Designing a minibinder for a YbjN domain-containing protein

The target is a YbjN domain-containing protein from Erythrobacteraceae, and the sequence used may be just one domain of it. The site spans its N-terminal region, a helix and the strand that follows, with nearby loops. The structures are computed rather than measured, and so is every verdict on whether binding rises, falls or holds.

Target sequence: MKYATTLAALAVLSLSAPAAAQEPITSISAGKPAELTVVMMNAGYTVELAEDGIGDPMIISELIGMPLRIYFYGCDEEDNSGCTSLQLSTGFDRRKPWSRGEALQISEQLRYAAVRLDEEGDPFISWDIYTGDGIPTTVFLASLDEFARTIQLTADIVFAEEEQAKK

Starting binder, 81 residues: MDLKEFLRKNPPSLASLAGSEEALREYDREAEKIRAEGKKVEDYLLIPNPITGKMNRVALAKVSDEDLLFIAKAFRAQLKR

Computed backbone of the complex, before any changes:
């Protein structure tokens, strides 16, 4: 019985045996969330393909042990398709909110990412990527790598400040 | 039966296609995480990661049949290597 279910799944997934192979995904866009998901899976990221609170696609992942959300923007208001840009976002889990001074200090040291505080004062860094009709997959993957470095730089600044406060 | 309904009723099928005890263990581990998050395992398609062996998630209610099929075909192509 279990193998009958598996065979039925294979039959459904194998709509055309010669066309079952996937072409390389050399370009990604916010308009093709499934392709972006596959690109990230094949690069070794653990991913969840889901939706945000208004129904736009969203990817949940992880960089260097920190939660990553990839938000999709520029989407059609009625069917949430045709998105044109991505936002990489990570929030920092602190016991106390960042001050505006801390946020500005960190922002001044970052080249690409924005720093913001939510209504509770919880800090986020984000990086927007306009994809339009597509950007090279290698550029996107390099951007994830650079965002991971940006997360690490931000954490290093915060830890250095915490060590100073102990003195 | 549409593809989403089939996969919802048969969620371990992609881990079973990998044909390894490791994939099935990783499935069970991820299912426990989903339950610990207060979510239902049947709401997700779980797909073994080809590099790490950990499970990726696709929220079945949140993706089109076309996208779901695309992702499933990409996984199947990895199995043929």
């Amino acid at each position: 019985m279990k193998y009958a279910t598996t065979l039925a799944a294979l039959a459904v997934l194998s709509l055309s045996a010669p066309a079952a192979a996937q072409e390389p995904i050399t370009s990604i866009s916010a308009g093709k969330p499934a392709e972006l998901t596959v690109v990230m899976m094949n690069a070794g990221y653990t991913v969840e393909l889901a939706e945000d609170g208004i129904g736009d696609p969203m990817i949940i992942s992880e960089l260097i042990g920190m939660p990553l959300r990839i938000y999709f923007y520029g989407c059609d208001e009625e069917d949430n398709s045709g998105c044109t840009s991505l936002q990489l976002s990570t929030g920092f889990d602190r016991r106390k909110p960042w001050s505006r001074g801390e946020a500005l200090q960190i922002s001044e040291q970052l080249r690409y990412a924005a720093v913001r505080l939510d209504e509770e004062g919880d800090p986020f860094i984000s990086w927007d990527i306009y994809t339009g009709d597509g950007i090279p997959t290698t550029v996107f993957l390099a951007s994830l790598d650079e965002f991971a470095r940006t997360i690490q730089l931000t954490a290093d600044i915060v830890f250095a400040e915490e060590e100073q406060a102990k003195k | 039966m549409d593809l989403k309904e089939f996969l919802r009723k048969n969620p371990p099928s992609l881990a079973s296609l990998a044909g390894s005890e490791e994939a099935l263990r990783e499935y069970d581990r991820e299912a426990e995480k989903i339950r610990a998050e207060g979510k239902k395992v049947e709401d997700y398609l779980l797909i073994p990661n080809p590099i790490t062996g950990k499970m990726n998630r696709v929220a079945l209610a949140k993706v089109s049949d076309e996208d779901l099929l695309f992702i499933a075909k990409a996984f199947r192509a990895q199995l043929k290597r």

All substitutions are in the binder. Each variant is made from the best design so far, called the parent, and compared with it.

1. What does changing leucine 24 to phenylalanine and asparagine 56 to serine do to the strength of the complex? It is predicted to weaken it greatly. Position 24, in helix 3, has no stable target contact with either side chain. Ser56, in strand 2, still packs against target Met41 and Val47 and hydrogen bonds to the Val47 backbone. Binder Thr52 and Ala59 lose packing contacts, but these small changes do not explain so large a fall.

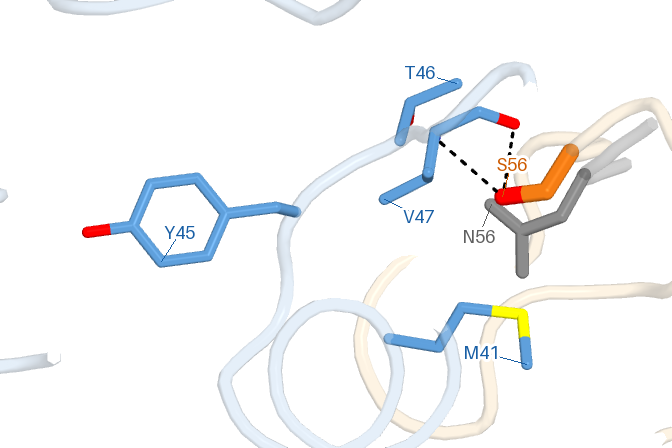
Asparagine 56 to serine beside target Met41 and Val47, with the old side chain gray, the new one orange and target residues blue. Each close-up shows one of several predicted models, with close polar atoms joined by dashes; only those that persist from model to model count as bonds in the text.

2. Does changing asparagine 49 to phenylalanine and lysine 73 to arginine improve recognition of the target? No, predicted recognition is far worse, and no reliable pose emerges. In the parent, Asn49 of strand 1 hydrogen bonds to the backbone of target Met41 and Tyr45, while Lys73 of helix 4 only grazes the target. Phenylalanine's side chain cannot make those bonds, so it is the likelier cause.

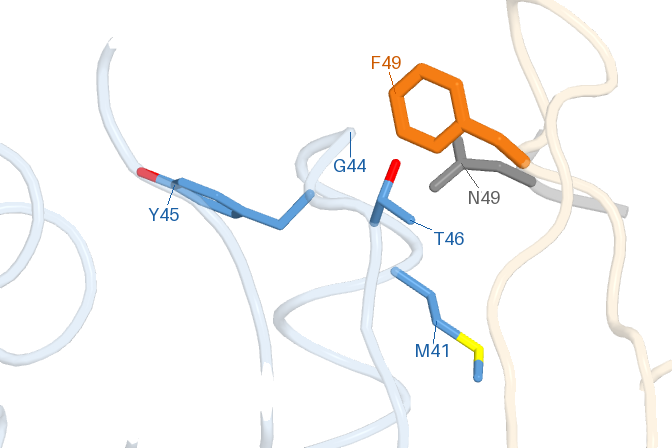
Asparagine 49 to phenylalanine, overlaid on the parent's pose, near target Met41, Gly44 and Tyr45.

3. Is it worth changing asparagine 10 to glutamate and arginine 76 to glutamine? Not for binding, as little change is expected. Loop residue 10 lies against target Thr5 either way. In helix 4, Gln76 trades arginine's hydrogen bond to target Ser14 for one to the backbone of target Leu13, plausibly an even exchange. The parent stays.

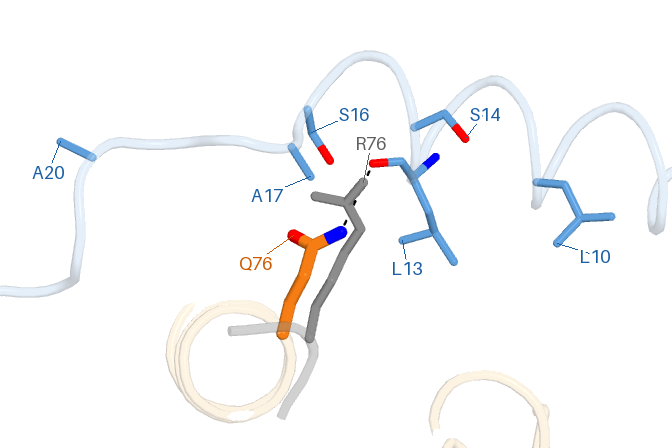
Arginine 76 to glutamine near target Leu13 and Ser14.

4. Is the variant with phenylalanine 6 to methionine and isoleucine 51 to aspartate an improvement on the parent? No, it is a large predicted step backward, with no dependable placement on the target. Phe6 in helix 1 had packed against target Ala8 and Ala9, and loop residue Ile51 against target Gly44. Losing the ring or putting a charge at a nonpolar contact could each be responsible.

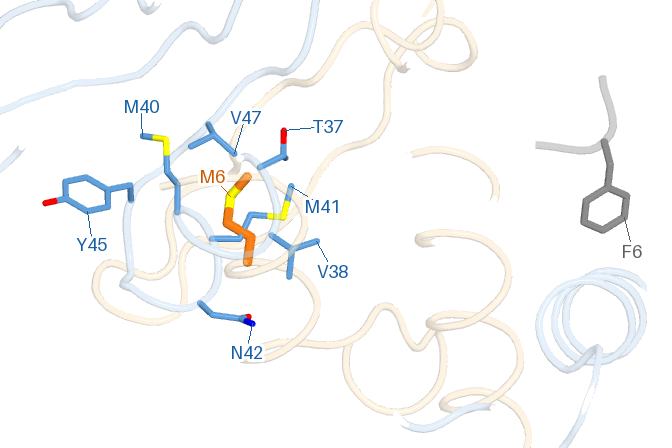
Phenylalanine 6 to methionine, overlaid on the parent's pose, with target Val38, Met41 and Asn42 among the residues drawn.

5. How does changing asparagine 56 to serine and alanine 59 to leucine affect the strength of the complex? It strengthens it, by prediction. Ser56 preserves asparagine's contacts. Leu59, also in strand 2, keeps the backbone pairing with target Leu49 and extends its packing from target Ala50 to Glu51. Binder Lys62 and Gln78 gain contacts, while Asn49 loses one backbone bond. Leucine's longer reach may help, though it is not tested alone. This variant becomes the parent.

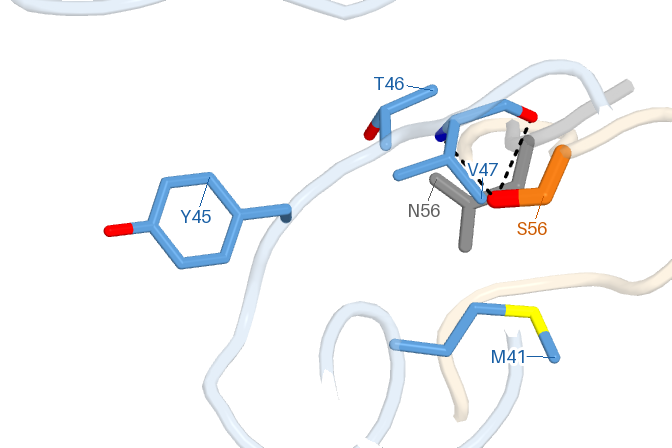
Asparagine 56 to serine beside target Met41, Thr46 and Val47.

6. Does changing leucine 24 to phenylalanine and methionine 55 to tyrosine confer better recognition? No, predicted recognition is about the same. Phe24 now reaches target Tyr3, through packing and a backbone hydrogen bond, while position 55 in strand 2 still only brushes target Thr46. Binder Glu37 comes close to target Glu48, and repulsion may offset any gain. Neither substitution is kept.

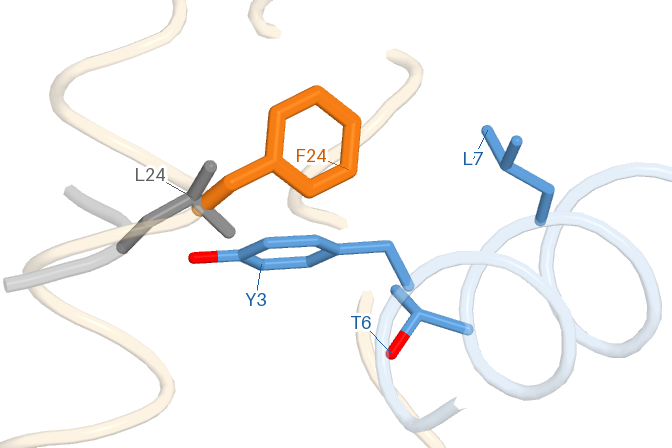
Leucine 24 to phenylalanine near target Tyr3, Thr6 and Leu7.

7. Would changing phenylalanine 6 to valine and valine 58 to leucine be worthwhile? Probably not; binding is predicted to fall. Val6 still meets target Ala9, and Leu58 in strand 2 adds target Thr37 to its contact with target Leu49. However, binder Arg57 loses its backbone bond to target Val47, and binder Phe70 and Ala74 leave target Val38. The extra bulk may nudge the strand and helix out of place.

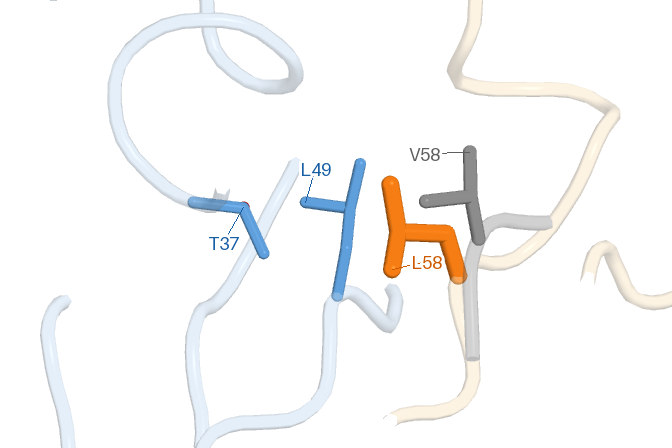
Valine 58 to leucine beside target Thr37 and Leu49.

8. Does the variant with alanine 74 to valine and arginine 76 to alanine surpass the parent? No, it is predicted to be much worse. In helix 4, Val74 packs on target Val38 as alanine did, and Ala76 rests on target Ser14, which arginine only skimmed. Binder Gln78 loses its packing on target Asn42. Branched valine may sit poorly in this helix, but the contacts leave the size of the loss unexplained.

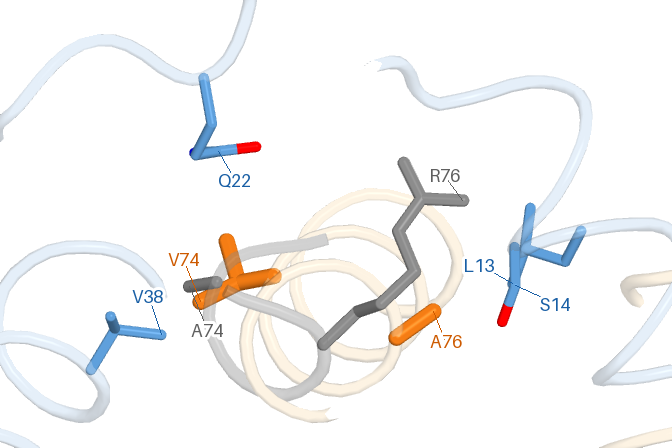
Alanine 74 to valine and arginine 76 to alanine near target Ser14 and Val38.

9. What does changing leucine 24 to tryptophan and lysine 39 to arginine do to the complex? It weakens predicted binding. Trp24 finds no lasting target contact, and loop residue 39 stays at the fringe of target Glu48. Binder Gln78 loses a hydrogen bond to target Asn42, but the contacts offer no clear cause.

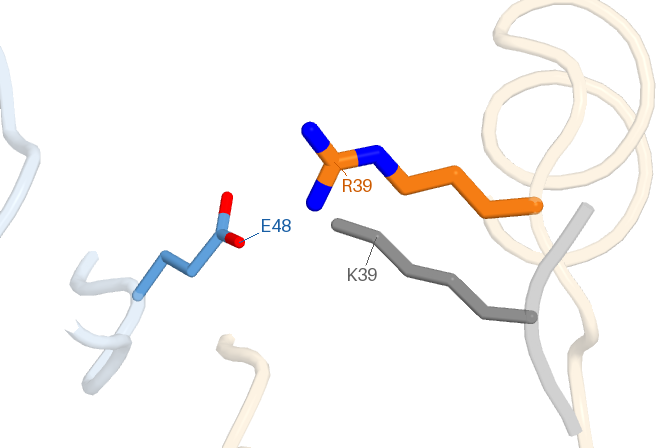
Lysine 39 to arginine near target Glu48.

10. Is recognition improved by changing leucine 24 to lysine and alanine 74 to phenylalanine? No, it worsens sharply in the prediction. Lys24 reaches target Tyr3, and Phe74 spreads from target Val38 to Gln22 and Asn42. Meanwhile binder Ser56 stops packing on target Val47, and binder Gln78 on target Asn42. A large ring may touch more residues yet keep helix 4 from seating properly.

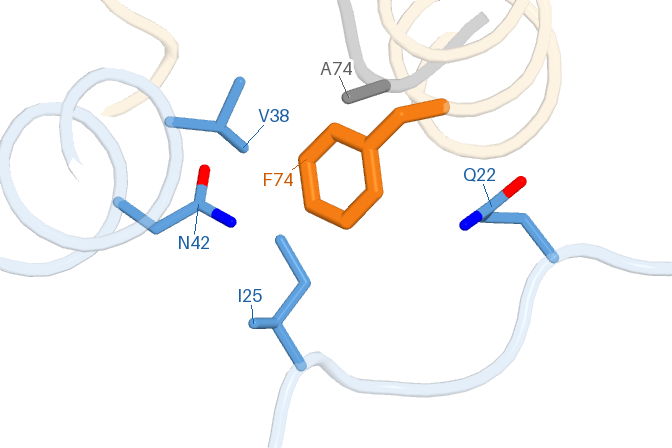
Alanine 74 to phenylalanine among target Gln22, Val38 and Asn42.

11. Is it worth changing leucine 24 to phenylalanine and valine 63 to phenylalanine? Probably, yes: a large gain in binding is predicted. Loop residue Val63 only grazed target Ala34 and Leu49, whereas Phe63 packs against target Pro33, Leu49, Ala50 and Pro57, a nonpolar patch suited to a broad ring. Phe24 packs on target Tyr3, and binder Asp28 gains a salt bridge to target Lys2. Since Phe24 brought no gain in earlier pairings, Phe63 is the likelier contributor, though the two may cooperate. Both pass into the new parent.

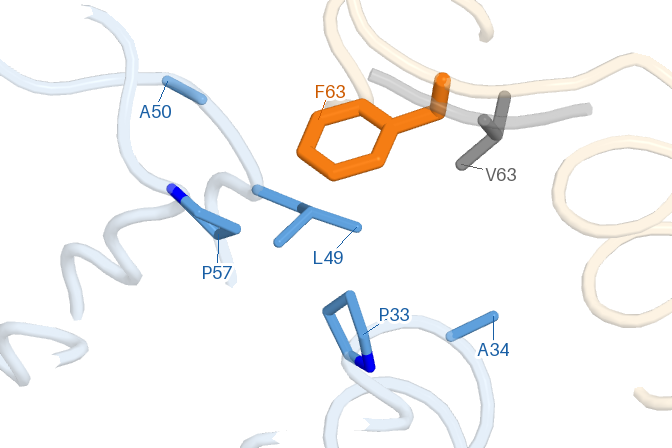
Valine 63 to phenylalanine among target Pro33, Leu49, Ala50 and Pro57.

12. Is the variant with phenylalanine 24 to tyrosine and serine 56 to isoleucine better than the parent? No, it is a predicted step backward. Tyr24 keeps the packing on target Tyr3. Ile56 still meets target Met41 and Val47 but lacks the hydrogen bond to the Val47 backbone. Serine and asparagine both supply that bond, suggesting that a polar group is useful here.

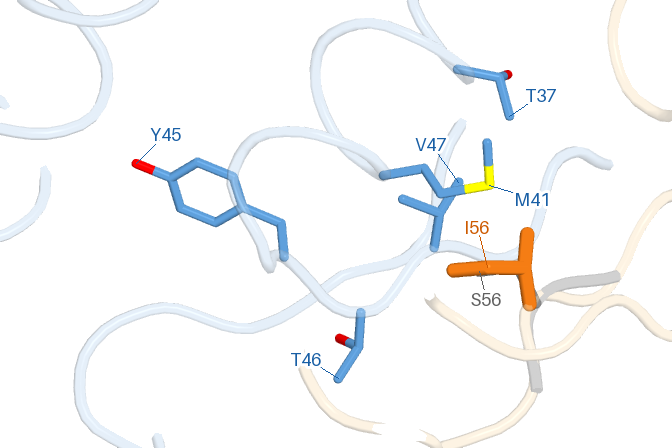
Serine 56 to isoleucine beside target Met41 and Val47.

13. What happens to the strength of the complex on changing arginine 57 to tyrosine and phenylalanine 70 to histidine? It is predicted to drop steeply, leaving no trustworthy pose. Arg57 in strand 2 had paired with the backbone of target Val47 and Leu49 and formed a salt bridge with target Glu48. Phe70 in helix 4 had covered target Ile25, Ala34, Glu35 and Val38. Tyrosine removes the charge, and histidine brings polarity to a largely nonpolar surface; either could matter.

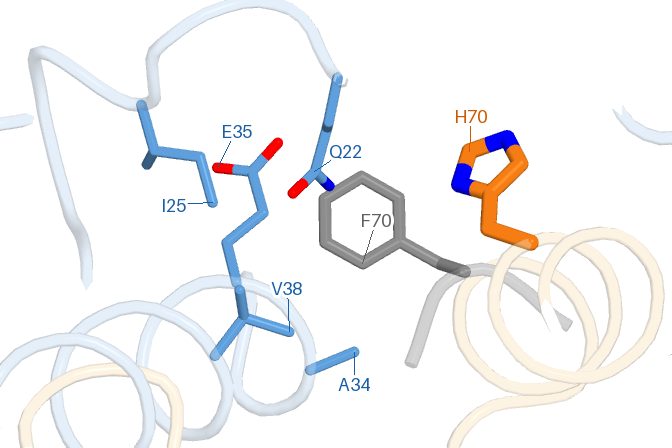
Phenylalanine 70 to histidine, overlaid on the parent's pose, near target Ile25, Ala34, Glu35 and Val38.

14. Does changing lysine 39 to glutamine and methionine 55 to arginine improve recognition? No, predicted recognition is much poorer. In this parent Lys39 forms a salt bridge with target Glu48, which neutral Gln39 loses. Arg55, like methionine, hardly reaches target Thr46. The binder shifts, and its Phe6 leaves target Ala9 and Val12. The lost charge pair is a plausible, unproven cause.

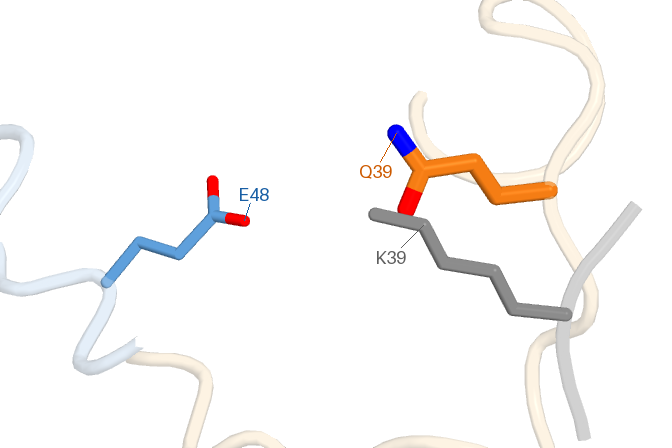
Lysine 39 to glutamine near target Glu48.

15. Would changing arginine 57 to methionine and phenylalanine 70 to valine pay off? Probably not; binding is predicted to fall a long way, and the pose is uncertain. Methionine is long but cannot form a salt bridge with target Glu48. Valine is nonpolar but probably too small to span target Ile25 and Val38. Because the two positions again change together, their effects cannot be separated.

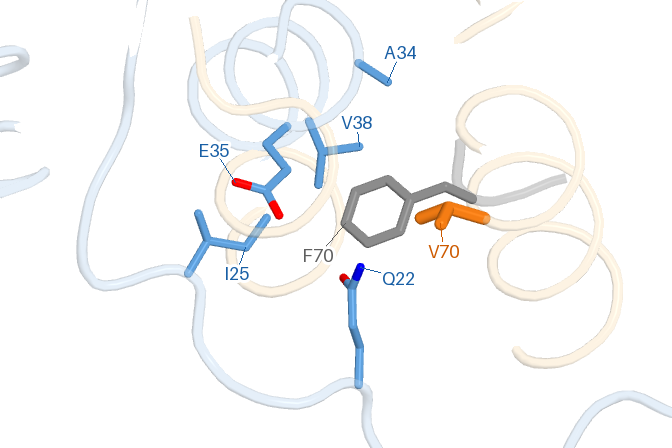
Phenylalanine 70 to valine, overlaid on the parent's pose, near target Ile25, Ala34 and Val38.

16. Does the variant with phenylalanine 6 to tyrosine and asparagine 49 to leucine improve on the parent? No, it is predicted to be far behind. The pose moves, and Tyr6 meets target Ala11 in place of Ala9 and Val12. Leu49 packs on target Met41 and Tyr45 without asparagine's hydrogen bonds to their backbone. Together with variant 2, this suggests that nonpolar bulk cannot replace those bonds.

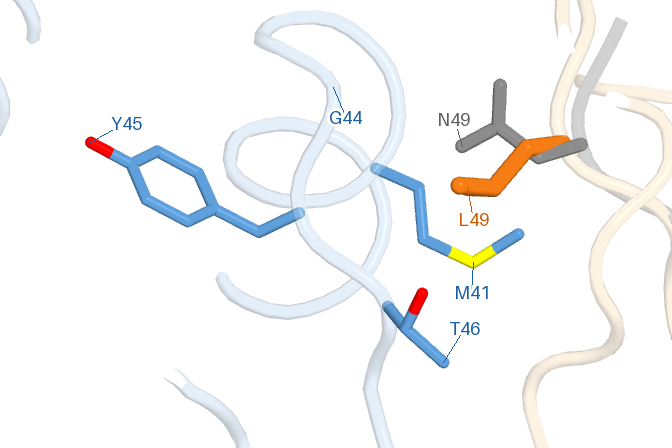
Asparagine 49 to leucine beside target Met41 and Tyr45.

17. How does changing tyrosine 27 to histidine and alanine 74 to serine alter the strength of the complex? It lowers it, by prediction. His27 in helix 3 gives up tyrosine's packing on target Tyr3, and binder Phe24 loses that contact too. Ser74 stays on target Val38 and adds a hydrogen bond to target Gln22. The loosened aromatic cluster may outweigh the new bond, or serine may itself suit the helix poorly.

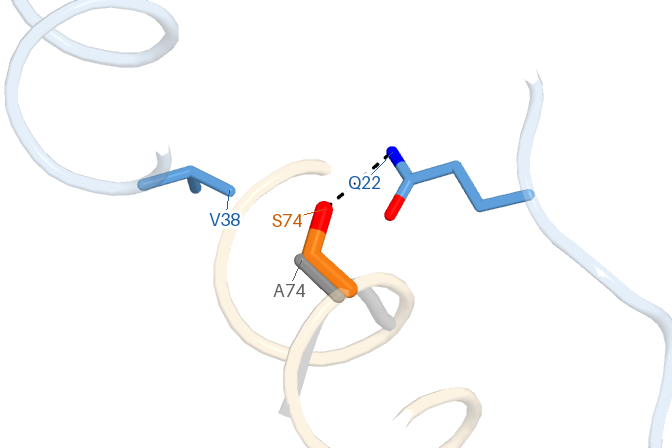
Alanine 74 to serine near target Gln22 and Val38.

18. Does changing serine 16 to aspartate and phenylalanine 63 to leucine confer better recognition? No, a large loss is predicted. Asp16 in helix 2 keeps serine's packing on target Thr6, adds a hydrogen bond to it and reaches target Tyr3. Leu63, like the original valine, only grazes target Ala34 and Leu49. Vacating the nonpolar patch is the likelier cause, although aspartate may contribute.

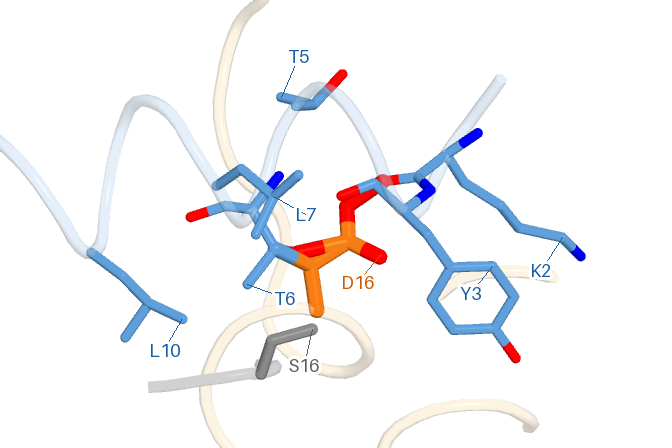
Serine 16 to aspartate near target Tyr3 and Thr6.

The best design overall is variant 11, which has a confidently modelled interface and is predicted to bind far better than the start. It carries leucine 24 to phenylalanine, asparagine 56 to serine, alanine 59 to leucine and valine 63 to phenylalanine.

Final binder: MDLKEFLRKNPPSLASLAGSEEAFREYDREAEKIRAEGKKVEDYLLIPNPITGKMSRVLLAKFSDEDLLFIAKAFRAQLKR

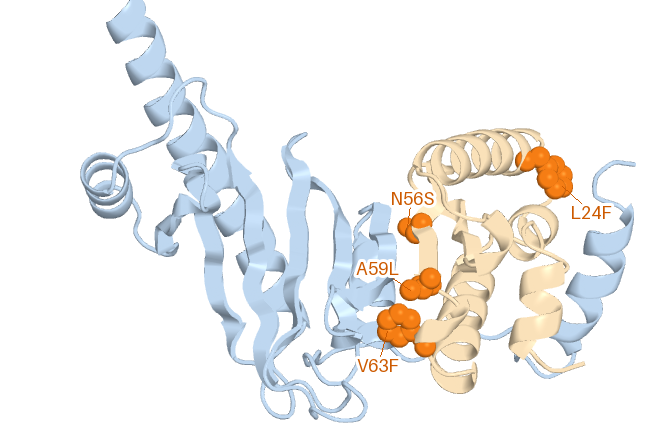
The final complex, with the target pale blue, the binder pale orange and the side chains that differ from the start as orange spheres.

Since every variant pairs two substitutions, preferences at single positions are inferences. The predictions favor a binder that pairs strand 2 with the target's strand through the backbones of Arg57 and Leu59. They favor positive side chains at binder positions 39 and 57 facing target Glu48, and small hydrogen-bonding ones, Asn49 and Ser56, along the backbone of target Met41, Tyr45 and Val47.

They also favor aromatic rings on the target's nonpolar surfaces: binder Phe63 on target Pro33, Leu49, Ala50 and Pro57; binder Phe70 on target Ile25, Ala34 and Val38; binder Phe24 and Tyr27 on target Tyr3; and binder Phe6 on target Ala9 and Val12. Alanine at binder position 74, against target Val38, fares better than any variant replacing it. The changes to avoid are nonpolar replacements at binder positions 49 and 56, loss of charge at 39 or 57, smaller side chains at 63 or 70, and added bulk at 74.